Substitutions on a nanobody facing a YdhG-like domain-containing protein

The target is a YdhG-like domain-containing protein from Micrococcales; the sequence may be one domain of it: MASTPVTTYVAGLAPPLREVAERLVEILDAGLEGRDGVMWHGHPVWMDGKTPVAGFKAYSAYVTLMLWQGQRIDDATGRLAGSGSAQMASTKIATVDDIGEATISGWLQAVDDLPAA
The starting nanobody, numbered like the target by simple position along the chain: DVQLVESGGGLVQAGGSLRLSCAASGFPFSKYTMYWGRQAPGKGREWVSGIIAKGDTTAYASSVKGRFTISRDNAKNTLYLQMNNLKPEDTALYYCVKPKPYKDGEVTTDESYYYWGQGTQVTVSS

Predicted starting complex, target first:
């Protein structure tokens, strides 16, 4: 569940990025039950204990959704791109219409199905 | 040295009001999002409210929304919490909270990403 620091960050974003971030909070809260959404390195991250699972960061023109284990899952859509470090993958979302809720929920489920590291 | 000094706590009857203040020093206050947190007896710390650096955007925990108002005066390096319609459940030690800076490329998983002041006690009698 997103903490007050996360909701403070989201409320401070300009449209359309605020609306994207609000929707991502709902999707991550629903898909990552039992994980806390906290501010980590200046942006929202859903943590499993001390291990980051998923998060996002707003930039001037888009929000980047990040999955720390994103290179370990199969992504039929091709929307996830590797970060070049560790096993992270990400995708950029500019508007609410760019959010594939079913796709993101599927990615979160696939990450939950991975063997523990 | 970061210093956060809370004041304005006290004993108040249910339905009453208090205004908390936090004098901040040792950092460029106007550049930072600031928070109020609290800790009720026998419970963990919880977030109460946040306000972005510019001061025009705020967020609240659901338990205090509509009753509490966070504000800041960047010229005076002071954070405020106006608490109205106080309830016994609001009894807690209230903290002014500042996020710590992070460095790009540094990984940390520590929840100690925040400076917490010493706190000011608020006690609401029924």
């Amino acid at each position: 569940m997103a903490s007050t620091p996360v909701t403070t960050y989201v409320a401070g974003l300009a449209p359309p990025l605020r609306e994207v971030a609000e929707r991502l909070v709902e999707i991550l809260d629903a898909g990552l039950e039992g994980r806390d959404g906290v501010m980590w390195h200046g942006h929202p991250v859903w943590m499993d204990g001390k291990t980051p699972v998923a998060g996002f960061k707003a930039y001037s023109a888009y929000v980047t959704l990040m999955l720390w284990q994103g290179q370990r899952i199969d992504d039929a859509t091709g929307r996830l791109a590797g970060s070049g470090s560790a096993q992270m993958a990400s995708t950029k979302i500019a508007t609410v219409d760019d959010i594939g809720e079913a796709t993101i929920s599927g990615w979160l489920q696939a990450v939950d199905d991975l063997p523990a590291a | 040295d970061v210093q956060l000094v809370e004041s304005g706590g006290g004993l108040v009857q249910a339905g009453g009001s208090l205004r908390l203040s936090c004098a901040a020093s040792g950092f460029p206050f106007s550049k930072y999002t600031m928070y109020w947190g609290r800790q009720a007896p026998g419970k963990g710390r919880e977030w109460v409210s946040g306000i972005i650096a510019k001061g025009d955007t705020t967020a609240y925990a659901s338990s205090v929304k509509g009753r509490f108002t966070i504000s800041r005066d960047n010229a005076k390096n002071t954070l405020y919490l106006q608490m109205n319609n106080l309830k016994p459940e609001d009894t807690a030690l209230y903290y002014c909270v500042k996020p710590k800076p992070y460095k790009d490329g540094e990984v940390t998983t520590d929840e100690s990403y925040y400076y917490w002041g010493q706190g000011t006690q608020v006690t609401v009698s029924s």
Every structure, contact and ranking here is computed; none has been measured in a laboratory.

Q: The starting design is the first best design so far. The opening step is E111->M, in CDR3, the nanobody's third binding loop. E111 has no lasting contact with the target. What does trading its negative charge for a longer, greasy side chain do?

A: The variant ranks worse, so the starting design stays in place. The model does not settle on a placement for M111, so no new contact can be read. One possible reason is that an exposed hydrophobic side chain gains little unless it finds a surface to cover.

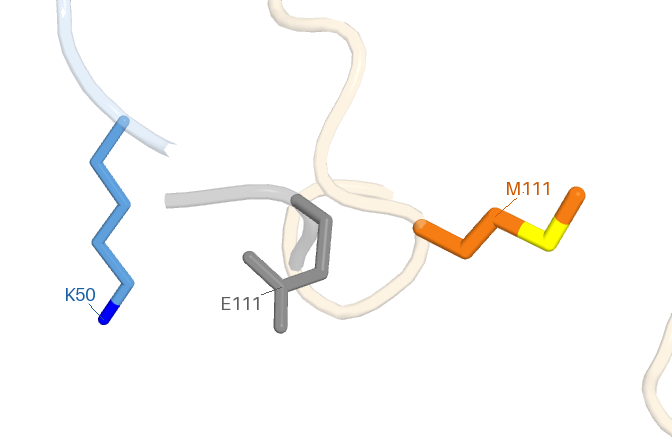
Close-up of E111->M, the variant laid onto the earlier design's pose, with the old side chain gray, the new one orange and the target's K50 blue. Only one of the repeated predictions is pictured each time, with dashes for its possible hydrogen bonds; the text goes by what most predictions agree on, which may be fewer bonds.

Q: Two neighbors in CDR2, the second binding loop, change together: D56->N and T57->S. D56 touches nothing on the target for long, while T57 sits against A11, in a target helix. Does removing a charge and trimming a methyl group matter?

A: The pair ranks about level with the best design so far, which is kept. N56 still makes no lasting contact. S57 keeps its place against A11 and adds a side-chain hydrogen bond to that residue's backbone. The extra bond brings no visible advantage here, and with two substitutions made at once, one could be masking the other.

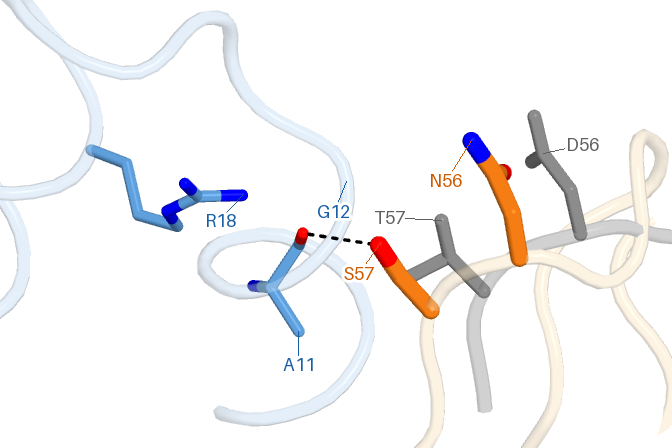
Close-up of T57->S and D56->N, with the target's A11, G12 and R18 drawn.

Q: Next come T108->V and Y114->H, both in CDR3. The backbone of T108 hydrogen-bonds to the target's H41, in a loop, and Y114 lightly meets P5 and M39. How does the design fare with a greasy residue at 108 and a smaller, more polar ring at 114?

A: It ranks worse, and the best design so far is unchanged. Neither new residue has a reliable modelled position. Valine still has a backbone, so the loss cannot simply be put down to a missing bonding group at 108. Histidine offers less aromatic surface than tyrosine, which may contribute, but the step does not separate the two substitutions.

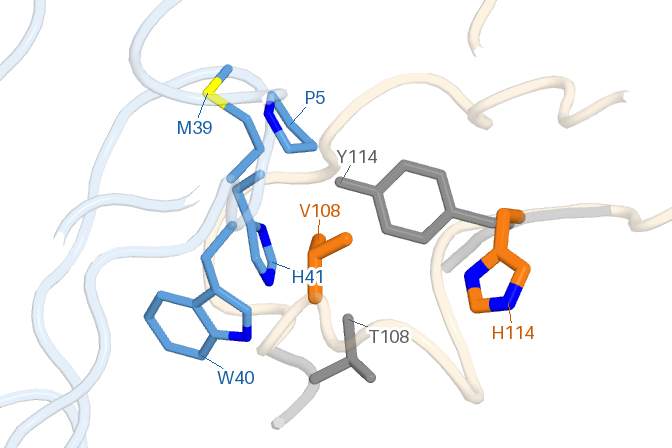
Close-up of T108->V and Y114->H, the variant laid onto the earlier design's pose, with the target's P5, M39, W40 and H41 drawn.

Q: T33->R is made alone in CDR1, the first binding loop. T33 is small and only grazes T8 on a target helix. Can a long, positively charged side chain serve in its place?

A: The prediction is a loss, and the substitution is dropped. R33 has no dependable placement in the model. Arginine is much bulkier than threonine and carries a charge, so it may be hard to fit where a small residue sat close to the helix.

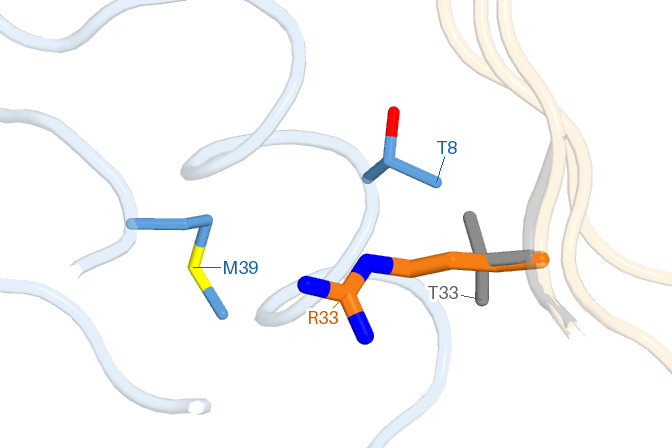
Close-up of T33->R, the variant laid onto the earlier design's pose, with the target's T8 and M39 drawn.

Q: Y102->L and E111->Q are tried together in CDR3. Y102 lies against H41 and G42 in a target loop; E111 has no lasting contact. What follows when the aromatic ring becomes a smaller aliphatic group and the acid becomes a neutral amide?

A: This pair also ranks worse, leaving the best design so far as it was. The model commits to no position for L102 or Q111. Losing the broad ring that covered H41 and G42 is a plausible cause, though the second substitution may share in it.

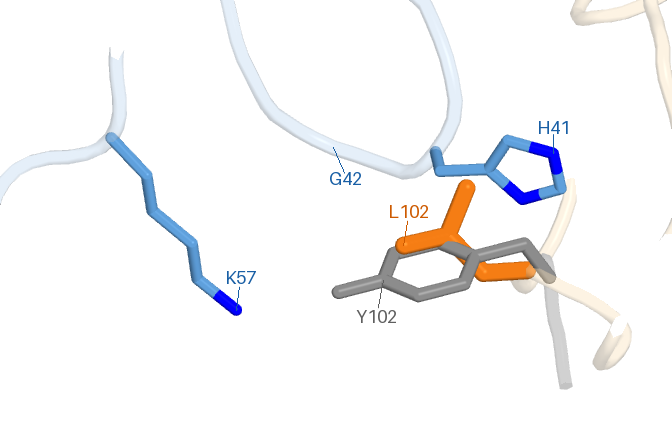
Close-up of Y102->L, with the target's H41, G42 and K57 drawn.

Q: T58->I in CDR2 joins E106->L in CDR3. T58 brushes A11, and E106 brushes H41. Do two greasier side chains improve on these light touches?

A: They do not, by this prediction: the variant ranks worse and is set aside. Neither I58 nor L106 is placed with any certainty. Both substitutions exchange polar groups for hydrophobic ones, which may cost something at lightly covered positions, but the share of each is unknown.

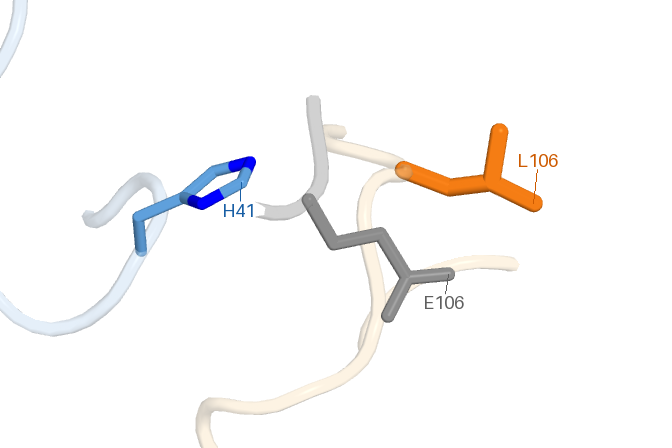
Close-up of E106->L, the variant laid onto the earlier design's pose, with the target's H41 drawn.

Q: T109->I and S112->G come together in CDR3. T109 rests on the target's M47, whereas S112 has no lasting contact. What does a larger hydrophobic residue at 109, paired with a bare glycine at 112, bring?

A: The pair ranks better and becomes the new best design so far. I109 shifts to light touches on V38, G49 and K50, and G112 remains without contact. Isoleucine's greater hydrophobic surface could help, but the new contacts are slight, and glycine's added flexibility could matter too. The gain belongs to the pair.

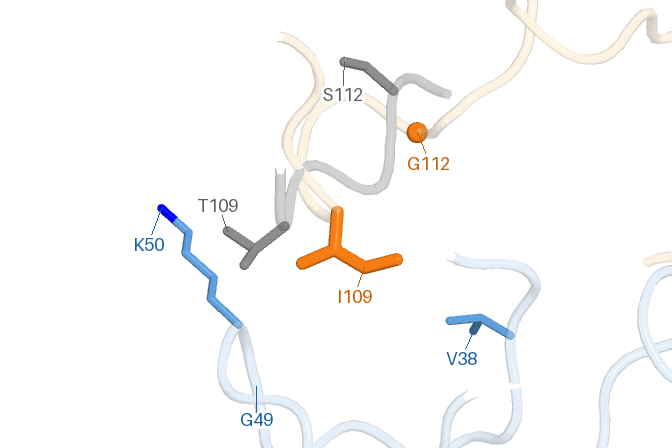
Close-up of T109->I and S112->G, the old binder laid onto the new pose, with the target's V38, G49 and K50 drawn.

Q: Working now from the design with I109 and G112, K103->Y alters another CDR3 residue. K103 makes no lasting contact with the target. Is an aromatic ring more useful there than a positive charge?

A: The result is about even, so the substitution is not carried forward. Y103 does reach H41, but only lightly. A fleeting touch of this kind may be too little to shift the prediction.

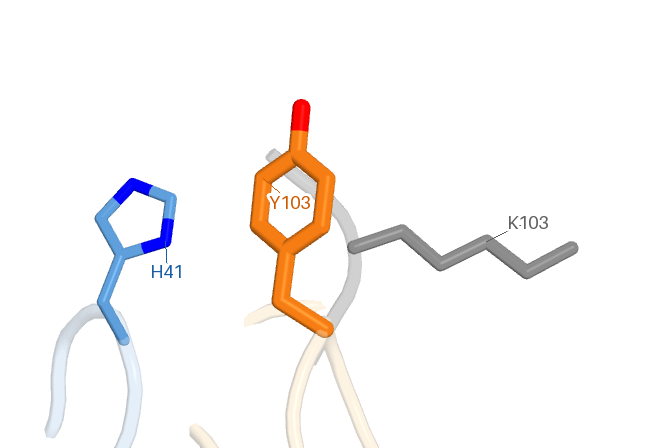
Close-up of K103->Y, with the target's H41 drawn.

Q: T57->S returns, this time without a change at D56 and on the design that carries I109 and G112. T57 still packs against the target's A11. Does the smaller hydroxyl residue make a difference now?

A: Yes, it ranks better, and S57 is carried forward. The new residue stays against A11 and its side chain hydrogen-bonds to A11's backbone, which may account for the predicted gain. The same contacts appeared in the earlier pairing with D56->N, where the ranking held level, so either that partner or the altered CDR3 may explain the difference.

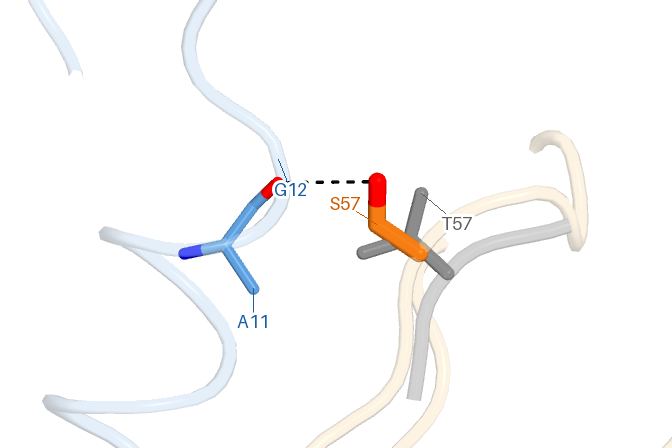
Close-up of T57->S, with the target's A11 and G12 drawn.

Q: S57->I in CDR2 is combined with Y102->S in CDR3. S57 packs on A11 and hydrogen-bonds to its backbone; Y102 packs on H41. What happens when the first side chain grows and the second shrinks?

A: The predicted loss is large, and the best design so far keeps both old residues. I57 covers A11 and G12, but its side chain cannot hydrogen-bond. S102 loses touch with the target, and the neighboring I52 gives up its packing on G12. A bulky residue at 57 may crowd I52, while serine is too small to replace the tyrosine ring; the step cannot say which matters more.

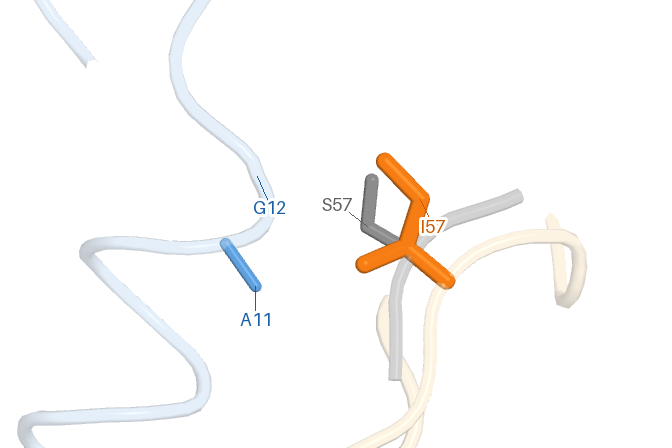
Close-up of S57->I, with the target's A11 and G12 drawn.

Q: K100->I and E111->M are made together in CDR3. Neither K100 nor E111 has a lasting contact with the target. The methionine was tried before, on the starting design; how does it do beside I100, with I109, G112 and S57 already present?

A: This version ranks better and is the new best design so far. I100 still touches nothing for long, but M111 now lightly meets M39, W40 and H41. Methionine's flexible, hydrophobic side chain suits such neighbors. Since it ranked worse alone on the starting design, its value probably depends on the surrounding loop, or on I100.

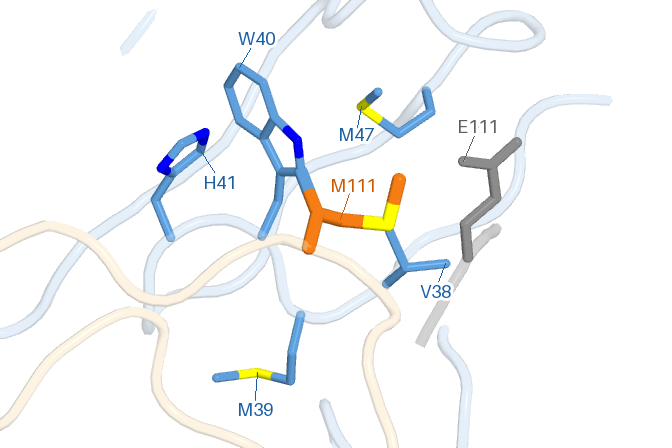
Close-up of E111->M, the old binder laid onto the new pose, with the target's V38, M39, W40, H41 and M47 drawn.

Q: I52->S is a single substitution in CDR2. I52 packs on the target's G12, a helix residue with no side chain. Can a small polar residue do the same work?

A: The variant ranks far worse, and I52 stays. S52 has no trustworthy modelled position. Serine gives up most of isoleucine's hydrophobic surface, a likely reason for so large a loss.

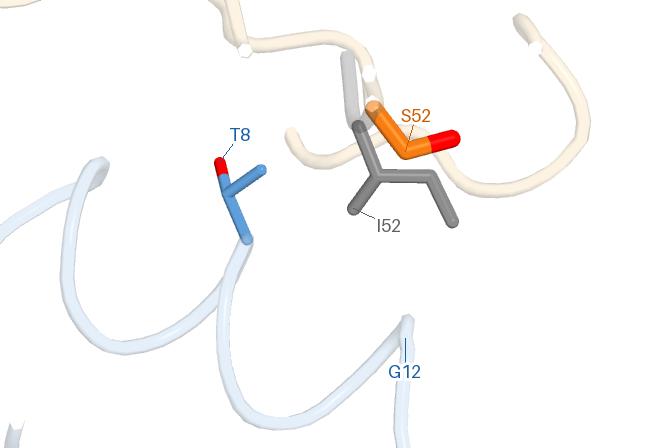
Close-up of I52->S, with the target's T8 and G12 drawn.

Q: S57->A in CDR2 is paired with V107->R in CDR3. S57 packs on A11 and bonds to its backbone, while V107 makes no lasting contact. What is the effect of removing the hydroxyl at 57 and adding a positive charge at 107?

A: The pair ranks better, so both substitutions enter the best design so far. A57 still packs on A11, without the side-chain hydrogen bond, and R107 makes no lasting contact. Alanine's small, nonpolar side chain suits close packing against another alanine, but the contacts do not show which substitution brings the gain.

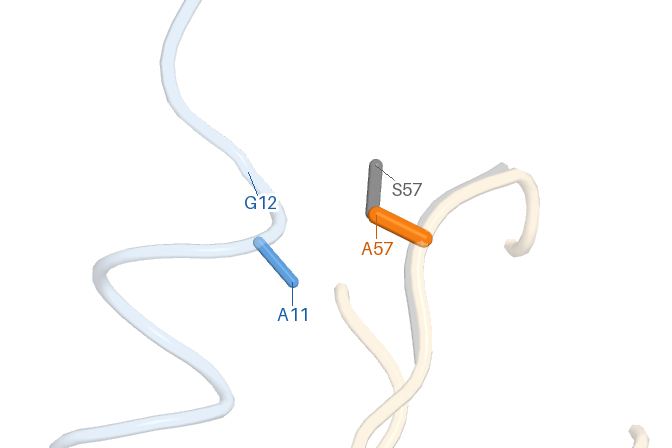
Close-up of S57->A, with the target's A11 and G12 drawn.

Q: Y114->P tests the end of CDR3 by itself. In the current design Y114 packs on P5, on a target helix. Can proline stand in for the aromatic ring?

A: It ranks far worse, and Y114 is retained. P114 is not placed reliably. Proline is smaller and lacks the ring that covers P5; its rigid backbone may also disturb the loop.

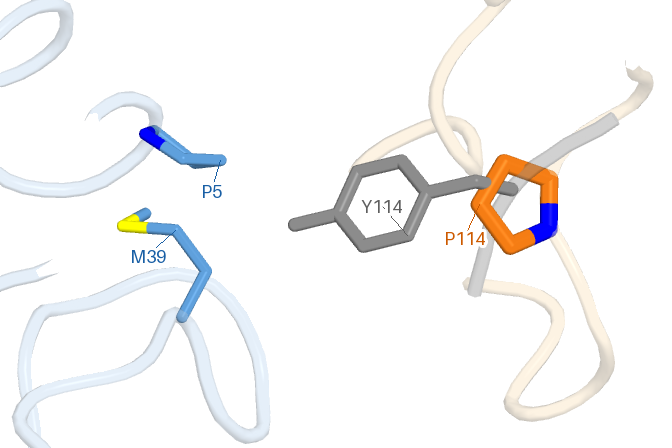
Close-up of Y114->P, the variant laid onto the earlier design's pose, with the target's P5 and M39 drawn.

Q: I51->H in CDR2 accompanies Y114->Q in CDR3. I51 lightly touches T8, and Y114 packs on P5. How well do two more polar side chains serve?

A: Poorly: another large predicted loss, with nothing carried forward. The model settles on neither H51 nor Q114. Glutamine has no aromatic face to lay on P5, which may be part of the cause, but I51->H was never tested alone.

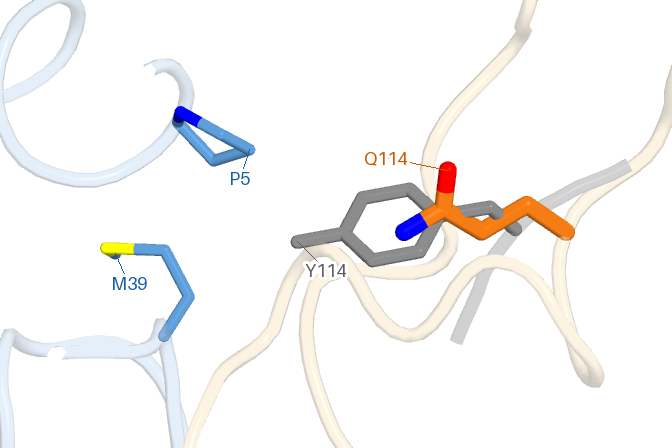
Close-up of Y114->Q, the variant laid onto the earlier design's pose, with the target's P5 and M39 drawn.

Q: G50->T and T58->W both enlarge side chains in CDR2. G50 lightly touches T4 and T8, and T58 lightly touches A11. Is there space for more bulk against this helix?

A: The prediction suggests not: the pair ranks far worse, and the best design so far stands. T50 and W58 both lack a settled placement. Crowding is the simplest explanation, though either residue could be responsible.

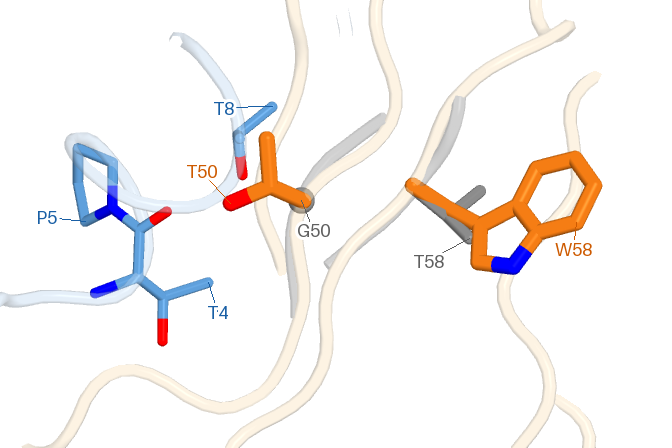
Close-up of G50->T and T58->W, the variant laid onto the earlier design's pose, with the target's T4, P5 and T8 drawn.

Q: Which design comes out on top overall?

A: It is the one completed by S57->A and V107->R. Relative to the start it carries T57->A, K100->I, V107->R, T109->I, E111->M and S112->G, and it ranks far better.
The overall best design: DVQLVESGGGLVQAGGSLRLSCAASGFPFSKYTMYWGRQAPGKGREWVSGIIAKGDATAYASSVKGRFTISRDNAKNTLYLQMNNLKPEDTALYYCVKPIPYKDGERTIDMGYYYWGQGTQVTVSS

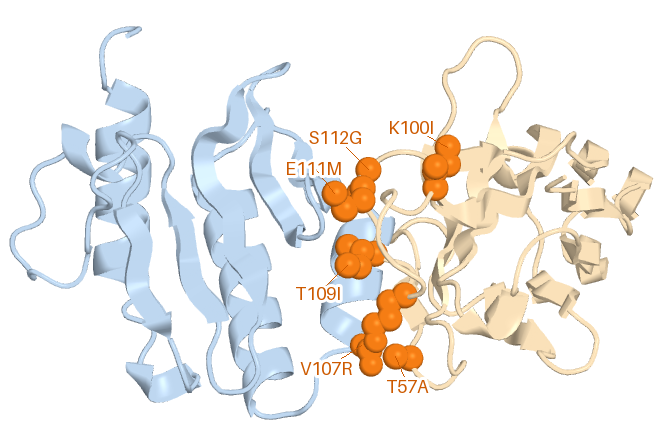
The whole final complex, with the target pale blue, the binder pale orange and the side chains that differ from the start shown as orange spheres.

Q: What does this target want from a binder?

A: The predictions favor a mostly hydrophobic and aromatic surface against the helix residues T4 to G12, joined by a CDR3 that covers M39, H41 and G42. In the final model Y35 packs on P5 and T8, W47 on T4 and P5, and A59 on T7 and T8. These three were never varied, so their importance is inferred from contacts alone.

Two positions have firmer support. I52, on G12, favors a hydrophobic side chain, since serine alone costs a great deal. Y114, on P5, favors keeping its large aromatic ring: proline alone ranks far worse, and histidine and glutamine also lose in pairs.

Position 57, beside A11, favors something small. Serine gains when tested alone on an improved design, and alanine does well alongside R107, so the hydrogen bond seems helpful but not essential. Isoleucine there belongs to a heavy loss shared with Y102->S. Extra bulk at 33 is best avoided, judging by arginine, and probably at 50 and 58 too, though those two were never separated.

In CDR3, I109 on G42 and M111 on H41 accompany the better rankings, and D110 packs on M39. Methionine at 111 is favored only in the reshaped loop, not on the starting design. Both replacements of Y102 came in losing pairs, so keeping it is the cautious choice, even though it is no longer among the main contacts. The broader lesson is to retest a substitution after its surroundings change, and to give a pair's result to the pair until each half is tried alone.